The target is a winged helix-turn-helix transcriptional regulator from a Lentisphaerota bacterium, and the chain shown may be one domain of it: MNKTTTTELEHTWQQVMRLADSFNKCGKSDLPSRIPLSQLRVVGVIYERHPHGVMLKEIASELNLTPGAISQTVDILVREKLVERTTSPADRRAILLRPTAMGLELKEQHIAEINNMMSKITQNIPAEDFAVFSKVLDTLQAEITELQRTKQMMDQ
The binder is a 94-residue minibinder, and its starting sequence is the first template: MIFFLYLGYLLLIGFKLLVARGSGGDTKEIMKKILRVLDSIIDIFEEDDDLSEEDEEILEELYEIKEEMEYYYYYYLFLYASEEYRRRVRRRRQ

Backbone model:
Amino acid sequence: MNKTTTTELEHTWQQVMRLADSFNKCGKSDLPSRIPLSQLRVVGVIYERHPHGVMLKEIASELNLTPGAISQTVDILVREKLVERTTSPADRRAILLRPTAMGLELKEQHIAEINNMMSKITQNIPAEDFAVFSKVLDTLQAEITELQRTKQMMDQ
Amino acid sequence: MIFFLYLGYLLLIGFKLLVARGSGGDTKEIMKKILRVLDSIIDIFEEDDDLSEEDEEILEELYEIKEEMEYYYYYYLFLYASEEYRRRVRRRRQ
Repeated sequence: MNKTTTTELEHTWQQVMRLADSFNKCGKSDLPSRIPLSQLRVVGVIYERHPHGVMLKEIASELNLTPGAISQTVDILVREKLVERTTSPADRRAILLRPTAMGLELKEQHIAEINNMMSKITQNIPAEDFAVFSKVLDTLQAEITELQRTKQMMDQ
Repeated sequence: MIFFLYLGYLLLIGFKLLVARGSGGDTKEIMKKILRVLDSIIDIFEEDDDLSEEDEEILEELYEIKEEMEYYYYYYLFLYASEEYRRRVRRRRQ
């Protein structure tokens, strides 16, 4: 069973590589101006919590970074008007970080650009094929869990 | 070892498709599972003390795939964070 499909597996993986290469070329030309990953990490945490504000120490803890590193990034985001500082209603000495109105508008623009590109890619993928892909992910998760277990046993 | 690179790209494609589908169901949980799988693949390479030059190049590509996944993960958080007002912000025109 597992050996008669070797050539088919090689062909399939070559197709995956061709698809990935095509996807990278398409993505490069259609991506909006990217903010740096360091800024995106902080923005992502803050925007996920909207409308609830986030303290600097909570962001640092979630990202496993120092408060100093996060503070510098927050200063940049405030200057660029993606994030604003406000005071906590529960404790006026606590500073909360929240999205700005301009940042929320930029978010809407980015969603529109992503939807335009991905709608062209996904419009011919029937729901049935997407469900199969989801089941493949379940299988991959199970196999990787087993690899992790086997690897841990070998390390002992 | 080239098999793990192909798997990395398949996982990245899946990650991007999850962003395109939006904040439904357990999208964030599935993204975290995919990242965990990729980390486990990378660990296999990193624990090998004697990687060939070819395998070192594969490892560098896996790091690039991981960085791209992290970008899309936090981009997803940015895009789909407020569920109360999240409506497909731009409704499709009929």
Every structure and every outcome described here is a computed prediction, not a measurement.

The first candidate carries a single change, L10→F in helix 1 of the binder, and it is predicted to be neutral. In the template, L10 lies against W13 and V16 of the target. F10 keeps V16 but exchanges W13 for F133. One greasy side chain replaces another, so contact is probably traded rather than gained. The template stays as it is.

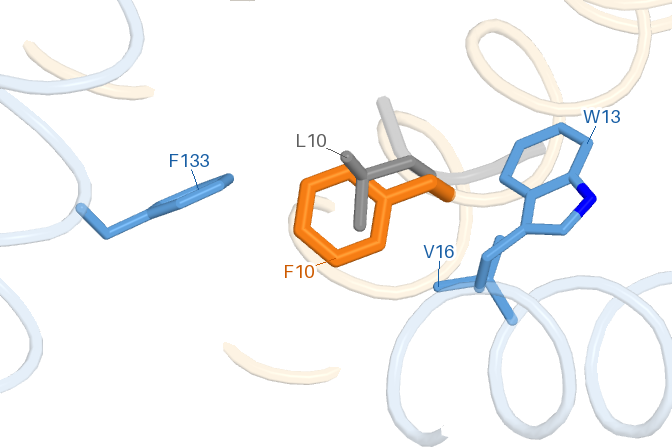
Close-up of L10→F with target residues W13, V16 and F133; the old side chain is gray, the new one orange and the target's residues blue. Throughout, dashed lines are the polar contacts of just the one model drawn; the text goes by what most predictions agree on, which may be fewer bonds.

The next candidate has the change E84→D in helix 4, and predicted affinity is essentially unchanged. Neither the glutamate nor the aspartate holds a steady contact with the target. The two side chains carry the same charge and differ only in length, which probably matters little where nothing is being touched. The template is kept.

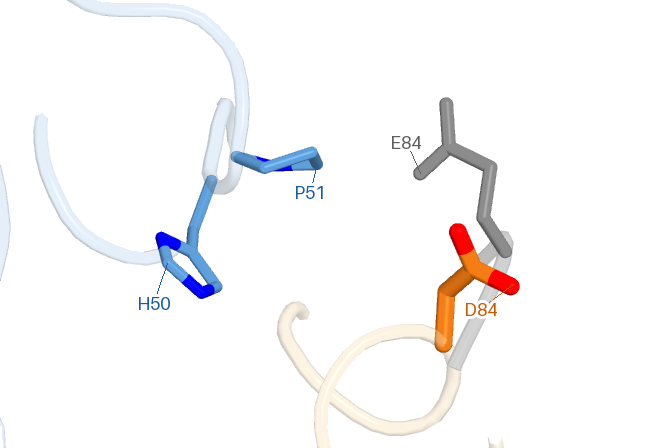
Close-up of E84→D with target residues H50 and P51.

Two changes in helix 3, E70→A and L77→M, make up the third candidate, which is predicted to be neutral overall. E70 forms a salt bridge with the target's R41, and A70 gives this up for a faint touch on L37. M77 keeps the contacts that L77 makes with G44 and E48 and adds V45. The small gain at 77 may offset the loss at 70, but the pair cannot be separated. Neither change is carried forward.

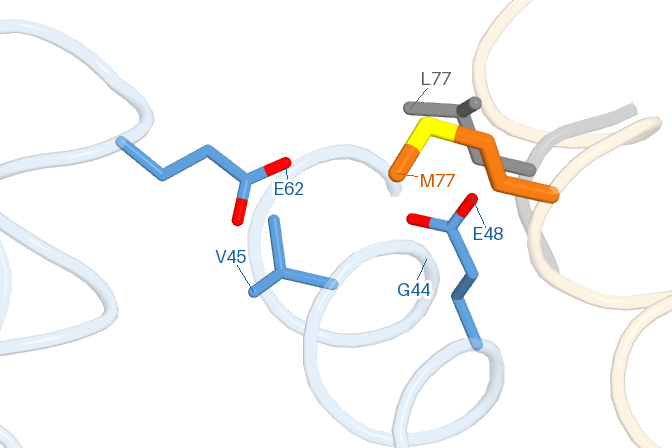
Close-up of L77→M with target residues G44, V45, E48 and E62.

The fourth candidate joins F3→W in helix 1 to Y75→A in helix 3, and predicted affinity neither rises nor falls appreciably. W3 still covers the target's W13 and now also reaches L9 and E10. At position 75, the tyrosine's contacts with L40, H110 and I114 and its hydrogen bond to H110 shrink to a light touch on L40. Binder residue L17 gains F130, while L79 loses H110. The larger aromatic ring at position 3 may compensate for what is lost at 75. The template does not change.

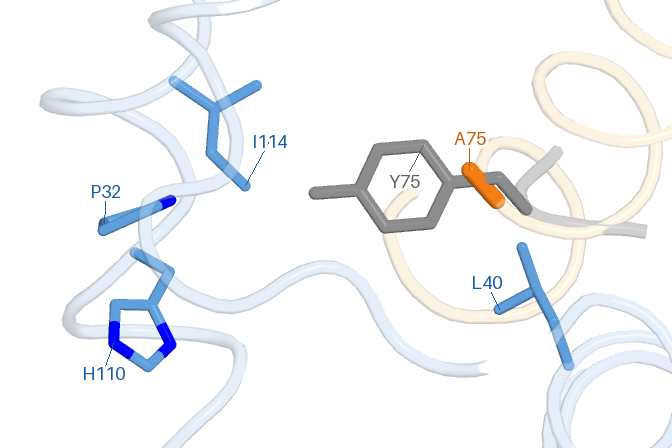
Close-up of Y75→A with target residues P32, L40, H110 and I114.

F78→Y and L79→I, neighbors in helix 3, are tried together next and are predicted to be neutral. Y78 rests on the same target residues as F78 did: V43, Y47 and K107. I79 keeps I111 but takes up I114 in place of H110. Elsewhere, L17 gains I125 and F130, A20 gains T122, and Y75 loses its contact with H110. Both replacements stay close to the originals in size, which fits the small effect. The template remains in place.

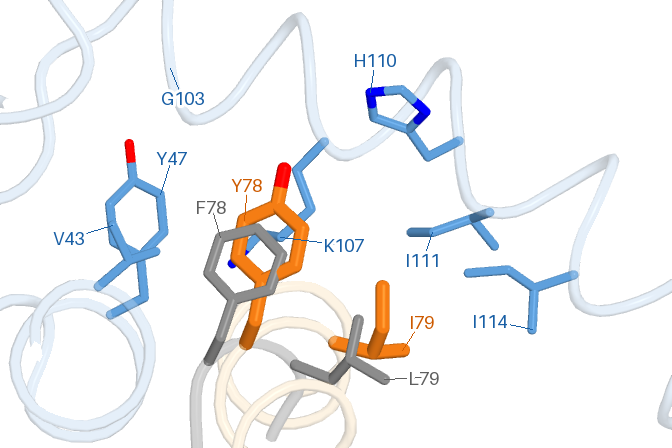
Close-up of F78→Y and L79→I with target residues V43, Y47, G103, K107, H110, I111 and I114.

The sixth candidate has three changes, D43→Q in helix 2 with Y74→K and L79→Q in helix 3, and its predicted affinity is far lower. In the template, D43 has no steady contact, Y74 lies on L40, R41 and L63 of the target, and L79 lies on H110 and I111. With the changes, the model no longer places the binder with confidence, so no new contacts can be read. A likely reason is that polar or charged side chains replace greasy contact at 74 and 79, though the trial cannot say which change does the harm. All three are dropped.

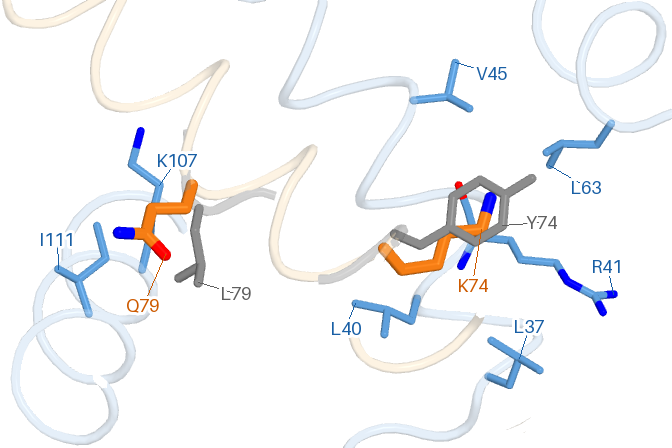
Close-up of Y74→K and L79→Q, with the variant laid onto the template's pose, and target residues L37, L40, R41, V45, L63, K107 and I111.

I30→V in helix 2 and Y75→K in helix 3 come next, and together they are predicted to be neutral. I30 only grazes the target's L137, and V30 loses even that. K75 gives up H110 and I114, hydrogen bond included, and brushes L31 and L40 instead; L79 also loses H110. Alanine at 75 was tolerated too, so the tyrosine's contacts may contribute little on balance. The template is retained.

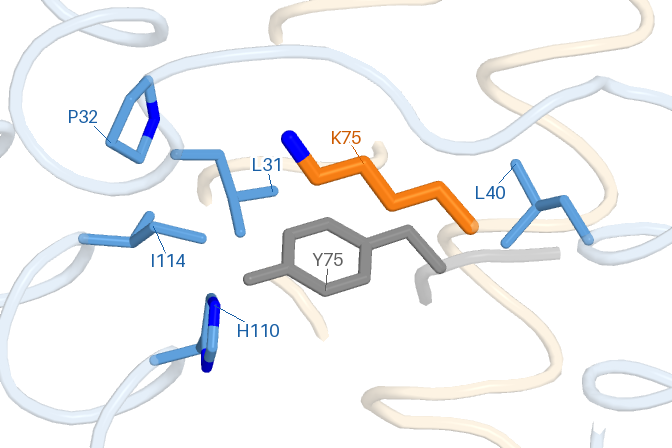
Close-up of Y75→K with target residues L31, P32, L40, H110 and I114.

The eighth candidate combines V37→L in helix 2 with Y75→H in helix 3, and predicted affinity stays about level. V37 touches only Q141 of the target, whereas L37 also reaches L140 and I144, and its backbone hydrogen-bonds to Q141. H75 touches the same three residues as Y75, but weakly and without the hydrogen bond. The longer greasy side chain at 37 may be balancing a loss at 75. Neither change enters the template.

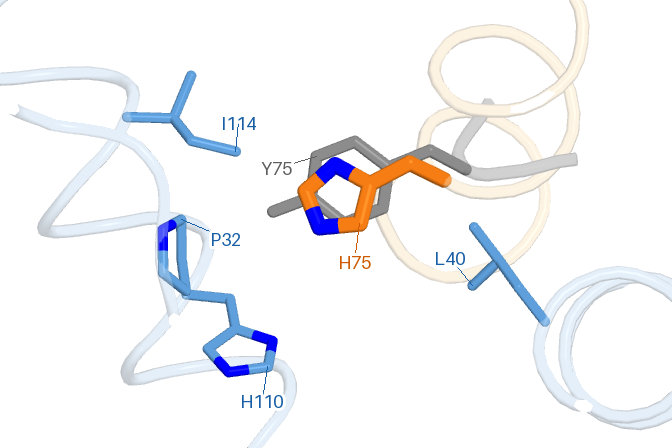
Close-up of Y75→H with target residues P32, L40, H110 and I114.

E47→Q in helix 2 and E68→F in helix 3 form the following pair, which is predicted to be neutral. E47 has no steady partner, and Q47 makes only slight contact with the target's Q152. E68 loses its salt bridge with R34, and F68 offers little more than a touch on L31. Small shifts accompany this: L17 gains F130, A20 gains T122, and Y75 exchanges H110 for P32. An exposed salt bridge often adds little net affinity, because both charges must shed water to form it, and that may be the case here. The template is unaltered.

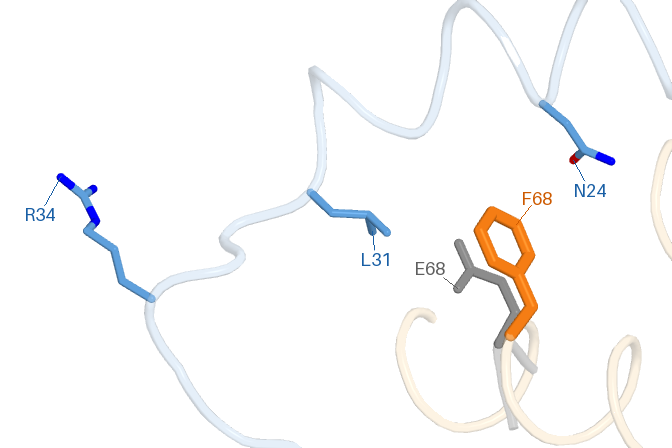
Close-up of E68→F with target residues N24, L31 and R34.

The tenth candidate changes F3→M in helix 1 and Y71→R and L79→R in helix 3; its predicted affinity is lower. The template's F3 covers W13, Y71 lies across R34, L37 and L40, and L79 meets H110 and I111. The changed binder has no reliably modelled position on the target. At 71, an arginine would face the target's own R34, and like charges repel, which may contribute. The three changes cannot be told apart, and none is kept.

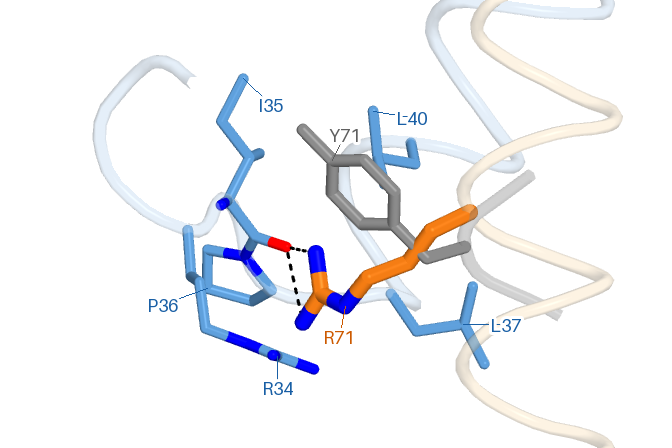
Close-up of Y71→R with target residues R34, I35, P36, L37 and L40.

Three changes follow, D43→E in helix 2, D49→P in the loop after it, and L79→I in helix 3, and the combination is predicted to be neutral. E43 brushes Q148 where D43 had no steady contact, and position 49 touches nothing either way. I79 holds on to H110 and I111 and adds K107, while Y72 gains a hydrogen bond to the target's D30. Isoleucine is as greasy as leucine and similar in size, which probably explains why it is tolerated at 79. The template stands.

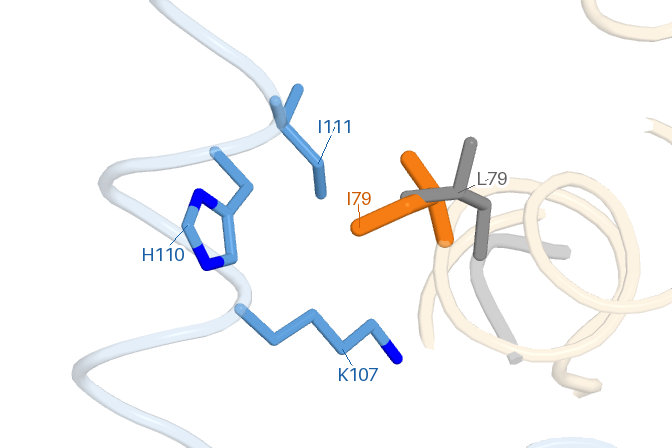
Close-up of L79→I with target residues K107, H110 and I111.

The next candidate has one change, S40→T in helix 2, and its predicted affinity is higher. S40 only grazes I144 and Q148 of the target, whereas T40 rests against Q148 and hydrogen-bonds to it. Threonine keeps serine's hydroxyl and adds a methyl group, so it can offer both polar and greasy contact. Because the change is made alone, the gain can be assigned to it. T40 is carried forward in a new template.

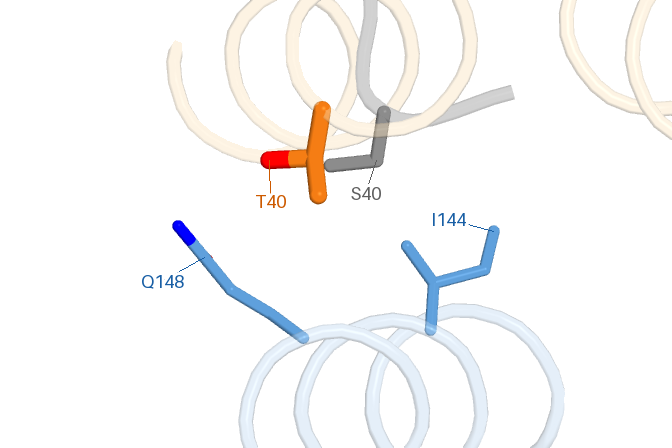
Close-up of S40→T with target residues I144 and Q148.

On this template, L79→K in helix 3, S82→L in the loop that follows and Y85→M in helix 4 are introduced together, and predicted affinity falls steeply. L79 lies on H110 and I111, S82 lightly touches Y47, H50 and K107, and Y85 has no steady contact. Once more the model finds no dependable placement for the binder. Putting a charged lysine where a greasy leucine meets I111 is a plausible cause, but the trial does not isolate it. The template keeps T40 and takes none of these.

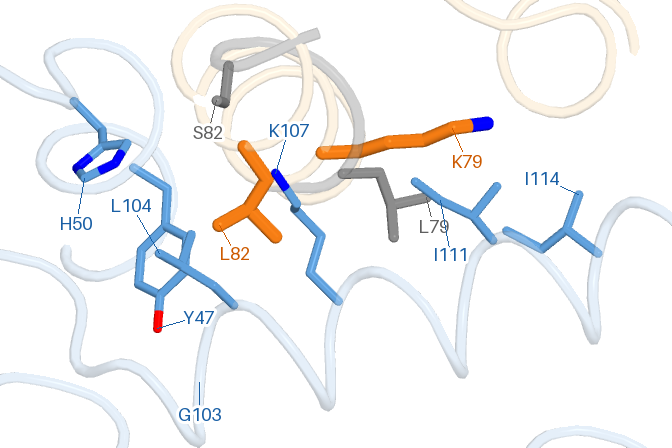
Close-up of S82→L and L79→K, with the variant laid onto the template's pose, and target residues Y47, H50, G103, L104, K107, I111 and I114.

V19→L and A20→Y, adjacent in helix 1, are predicted to be beneficial as a pair. Position 19 makes only faint contact in either form, with I114 before and L31 after. Position 20 changes more: A20 meets only M118, while Y20 reaches F23, D30, M118 and I121 and hydrogen-bonds to D30. Binder residues E47 and D48 also gain a hydrogen bond to Q148 and a salt bridge with K151. Tyrosine's larger, partly polar ring suits such a mixed patch, although the two changes were not tested apart. L19 and Y20 join T40 in the template.

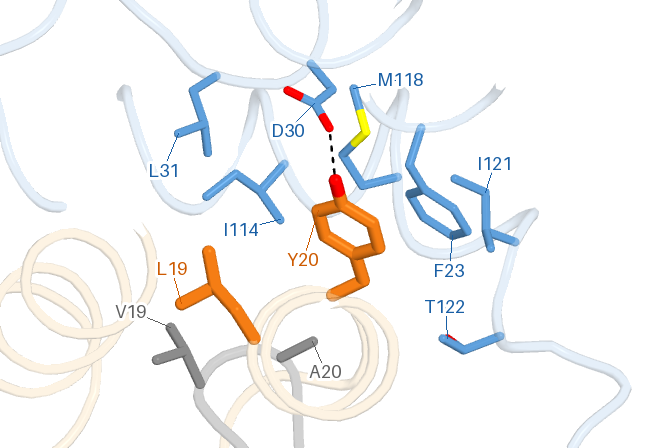
Close-up of A20→Y and V19→L with target residues F23, D30, L31, I114, M118, I121 and T122.

The fifteenth candidate places Y75→I and L77→R in helix 3, and its predicted affinity is lower. In the current template, Y75 touches L31, P32, L40, H110 and I114 and hydrogen-bonds to H110; I75 keeps only P32 and L40. R77 stays against G44 and gains salt bridges with the target's E48 and E62, while L79 loses H110. The new salt bridges would suggest a gain, so the contacts do not fully explain the result. One possibility is that the cost of burying arginine's charge outweighs them. Both changes are discarded.

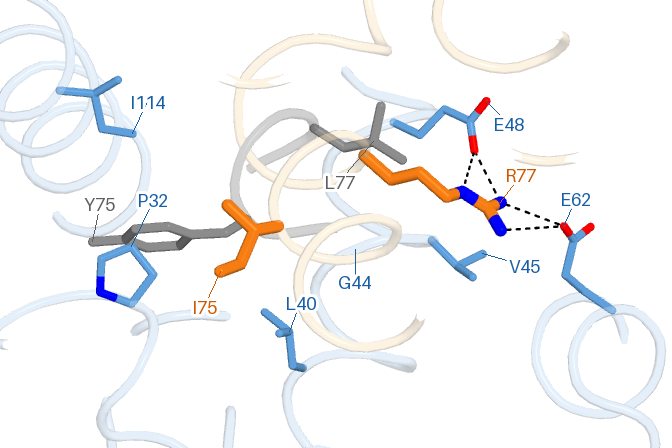
Close-up of Y75→I and L77→R with target residues P32, L40, G44, V45, E48, E62 and I114.

L19→F in helix 1 and V37→L in helix 2 make the next candidate, for which predicted affinity rises. F19 settles against L31 and I114, where L19 barely reached L31. L37 adds L140 and I144 to the Q141 contact and keeps its backbone hydrogen bond to Q141. Nearby, Y20 gives up F23 but gains I114 and a backbone hydrogen bond to T122, and I30 gains F130. Larger greasy side chains at both positions probably cover more of the target's greasy surface, though their shares are unknown. F19 and L37 enter the template.

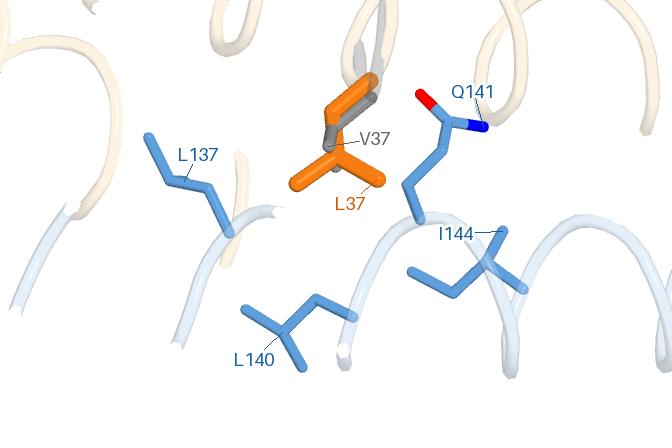
Close-up of V37→L with target residues L137, L140, Q141 and I144.

The last candidate brings together L10→F in helix 1 with Y75→A and Y80→F in helix 3, and it is predicted to be beneficial. F10 touches W13, V16 and F133, where L10 touched only V16. A75 keeps P32 but loses L31, L40 and H110, along with the hydrogen bond to H110. F80 keeps I111 and adds I114, and F19 loses L31. Removing the hydroxyl at 80 may suit these two isoleucines, but the gain belongs to the trio, not to any one change. All three are carried forward.

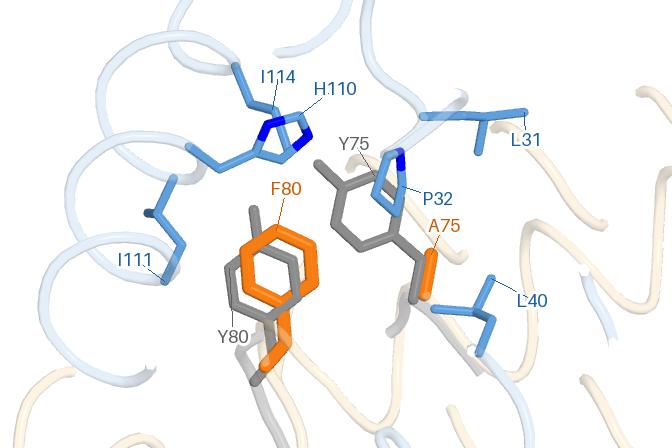
Close-up of Y75→A and Y80→F with target residues L31, P32, L40, H110, I111 and I114.

This last candidate is the best design overall, with a predicted affinity far higher than that of the starting binder. It differs from the start by L10→F, V19→F, A20→Y, V37→L, S40→T, Y75→A and Y80→F: MIFFLYLGYFLLIGFKLLFYRGSGGDTKEIMKKILRLLDTIIDIFEEDDDLSEEDEEILEELYEIKEEMEYYYYAYLFLFASEEYRRRVRRRRQ

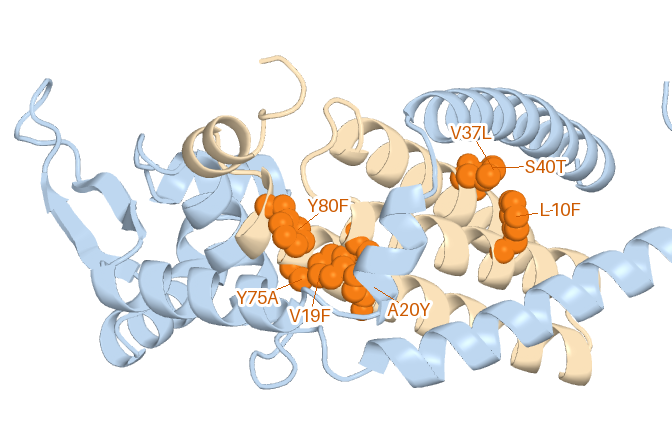
The whole final complex, with the target pale blue, the binder pale orange, and the side chains that differ from the start shown as orange spheres.

Taken together, the predictions favor a binder that covers this target's greasy surface with well-sized greasy and aromatic side chains, and adds polar groups where a partner is within reach. In helix 1, F3, Y6, Y9 and F10 line the stretch from E10 to A20 of the target, and F10 also meets F133. Phenylalanine at 10 is neutral alone in the starting design and part of a gain later, so its value may depend on its surroundings. Further along, position 20 appears to want a tyrosine, which in the final model hydrogen-bonds to D30 and G27 and lies against M118. Phenylalanine at 19 appears only in a successful pair, so its own share is unproven.

In helix 2, threonine at 40 has the clearest support, since it was tested alone; its hydrogen bond goes to Q148 when first introduced and to Q141 in the final model. Leucine at 37 reaches L140 and I144, and is neutral in one pair and beneficial in another.

In helix 3, position 79 faces H110 and I111 and should stay greasy: isoleucine is tolerated, while glutamine, arginine and lysine each appear only in combinations predicted to be worse. Y71 and Y74 are best left aromatic, with the same caution, because their charged replacements were tested only in groups. Position 77 accepts methionine, but arginine there belongs to a losing pair despite its new salt bridges. Position 75 is more permissive, and a small alanine is enough there in the final design.

What the predictions warn against, then, is placing charged or polar side chains in the greasy parts of helix 3, and counting on a new salt bridge to pay for lost greasy contact. The salt bridges from E68 and E70 could each be removed, alongside another change, without a clear predicted loss.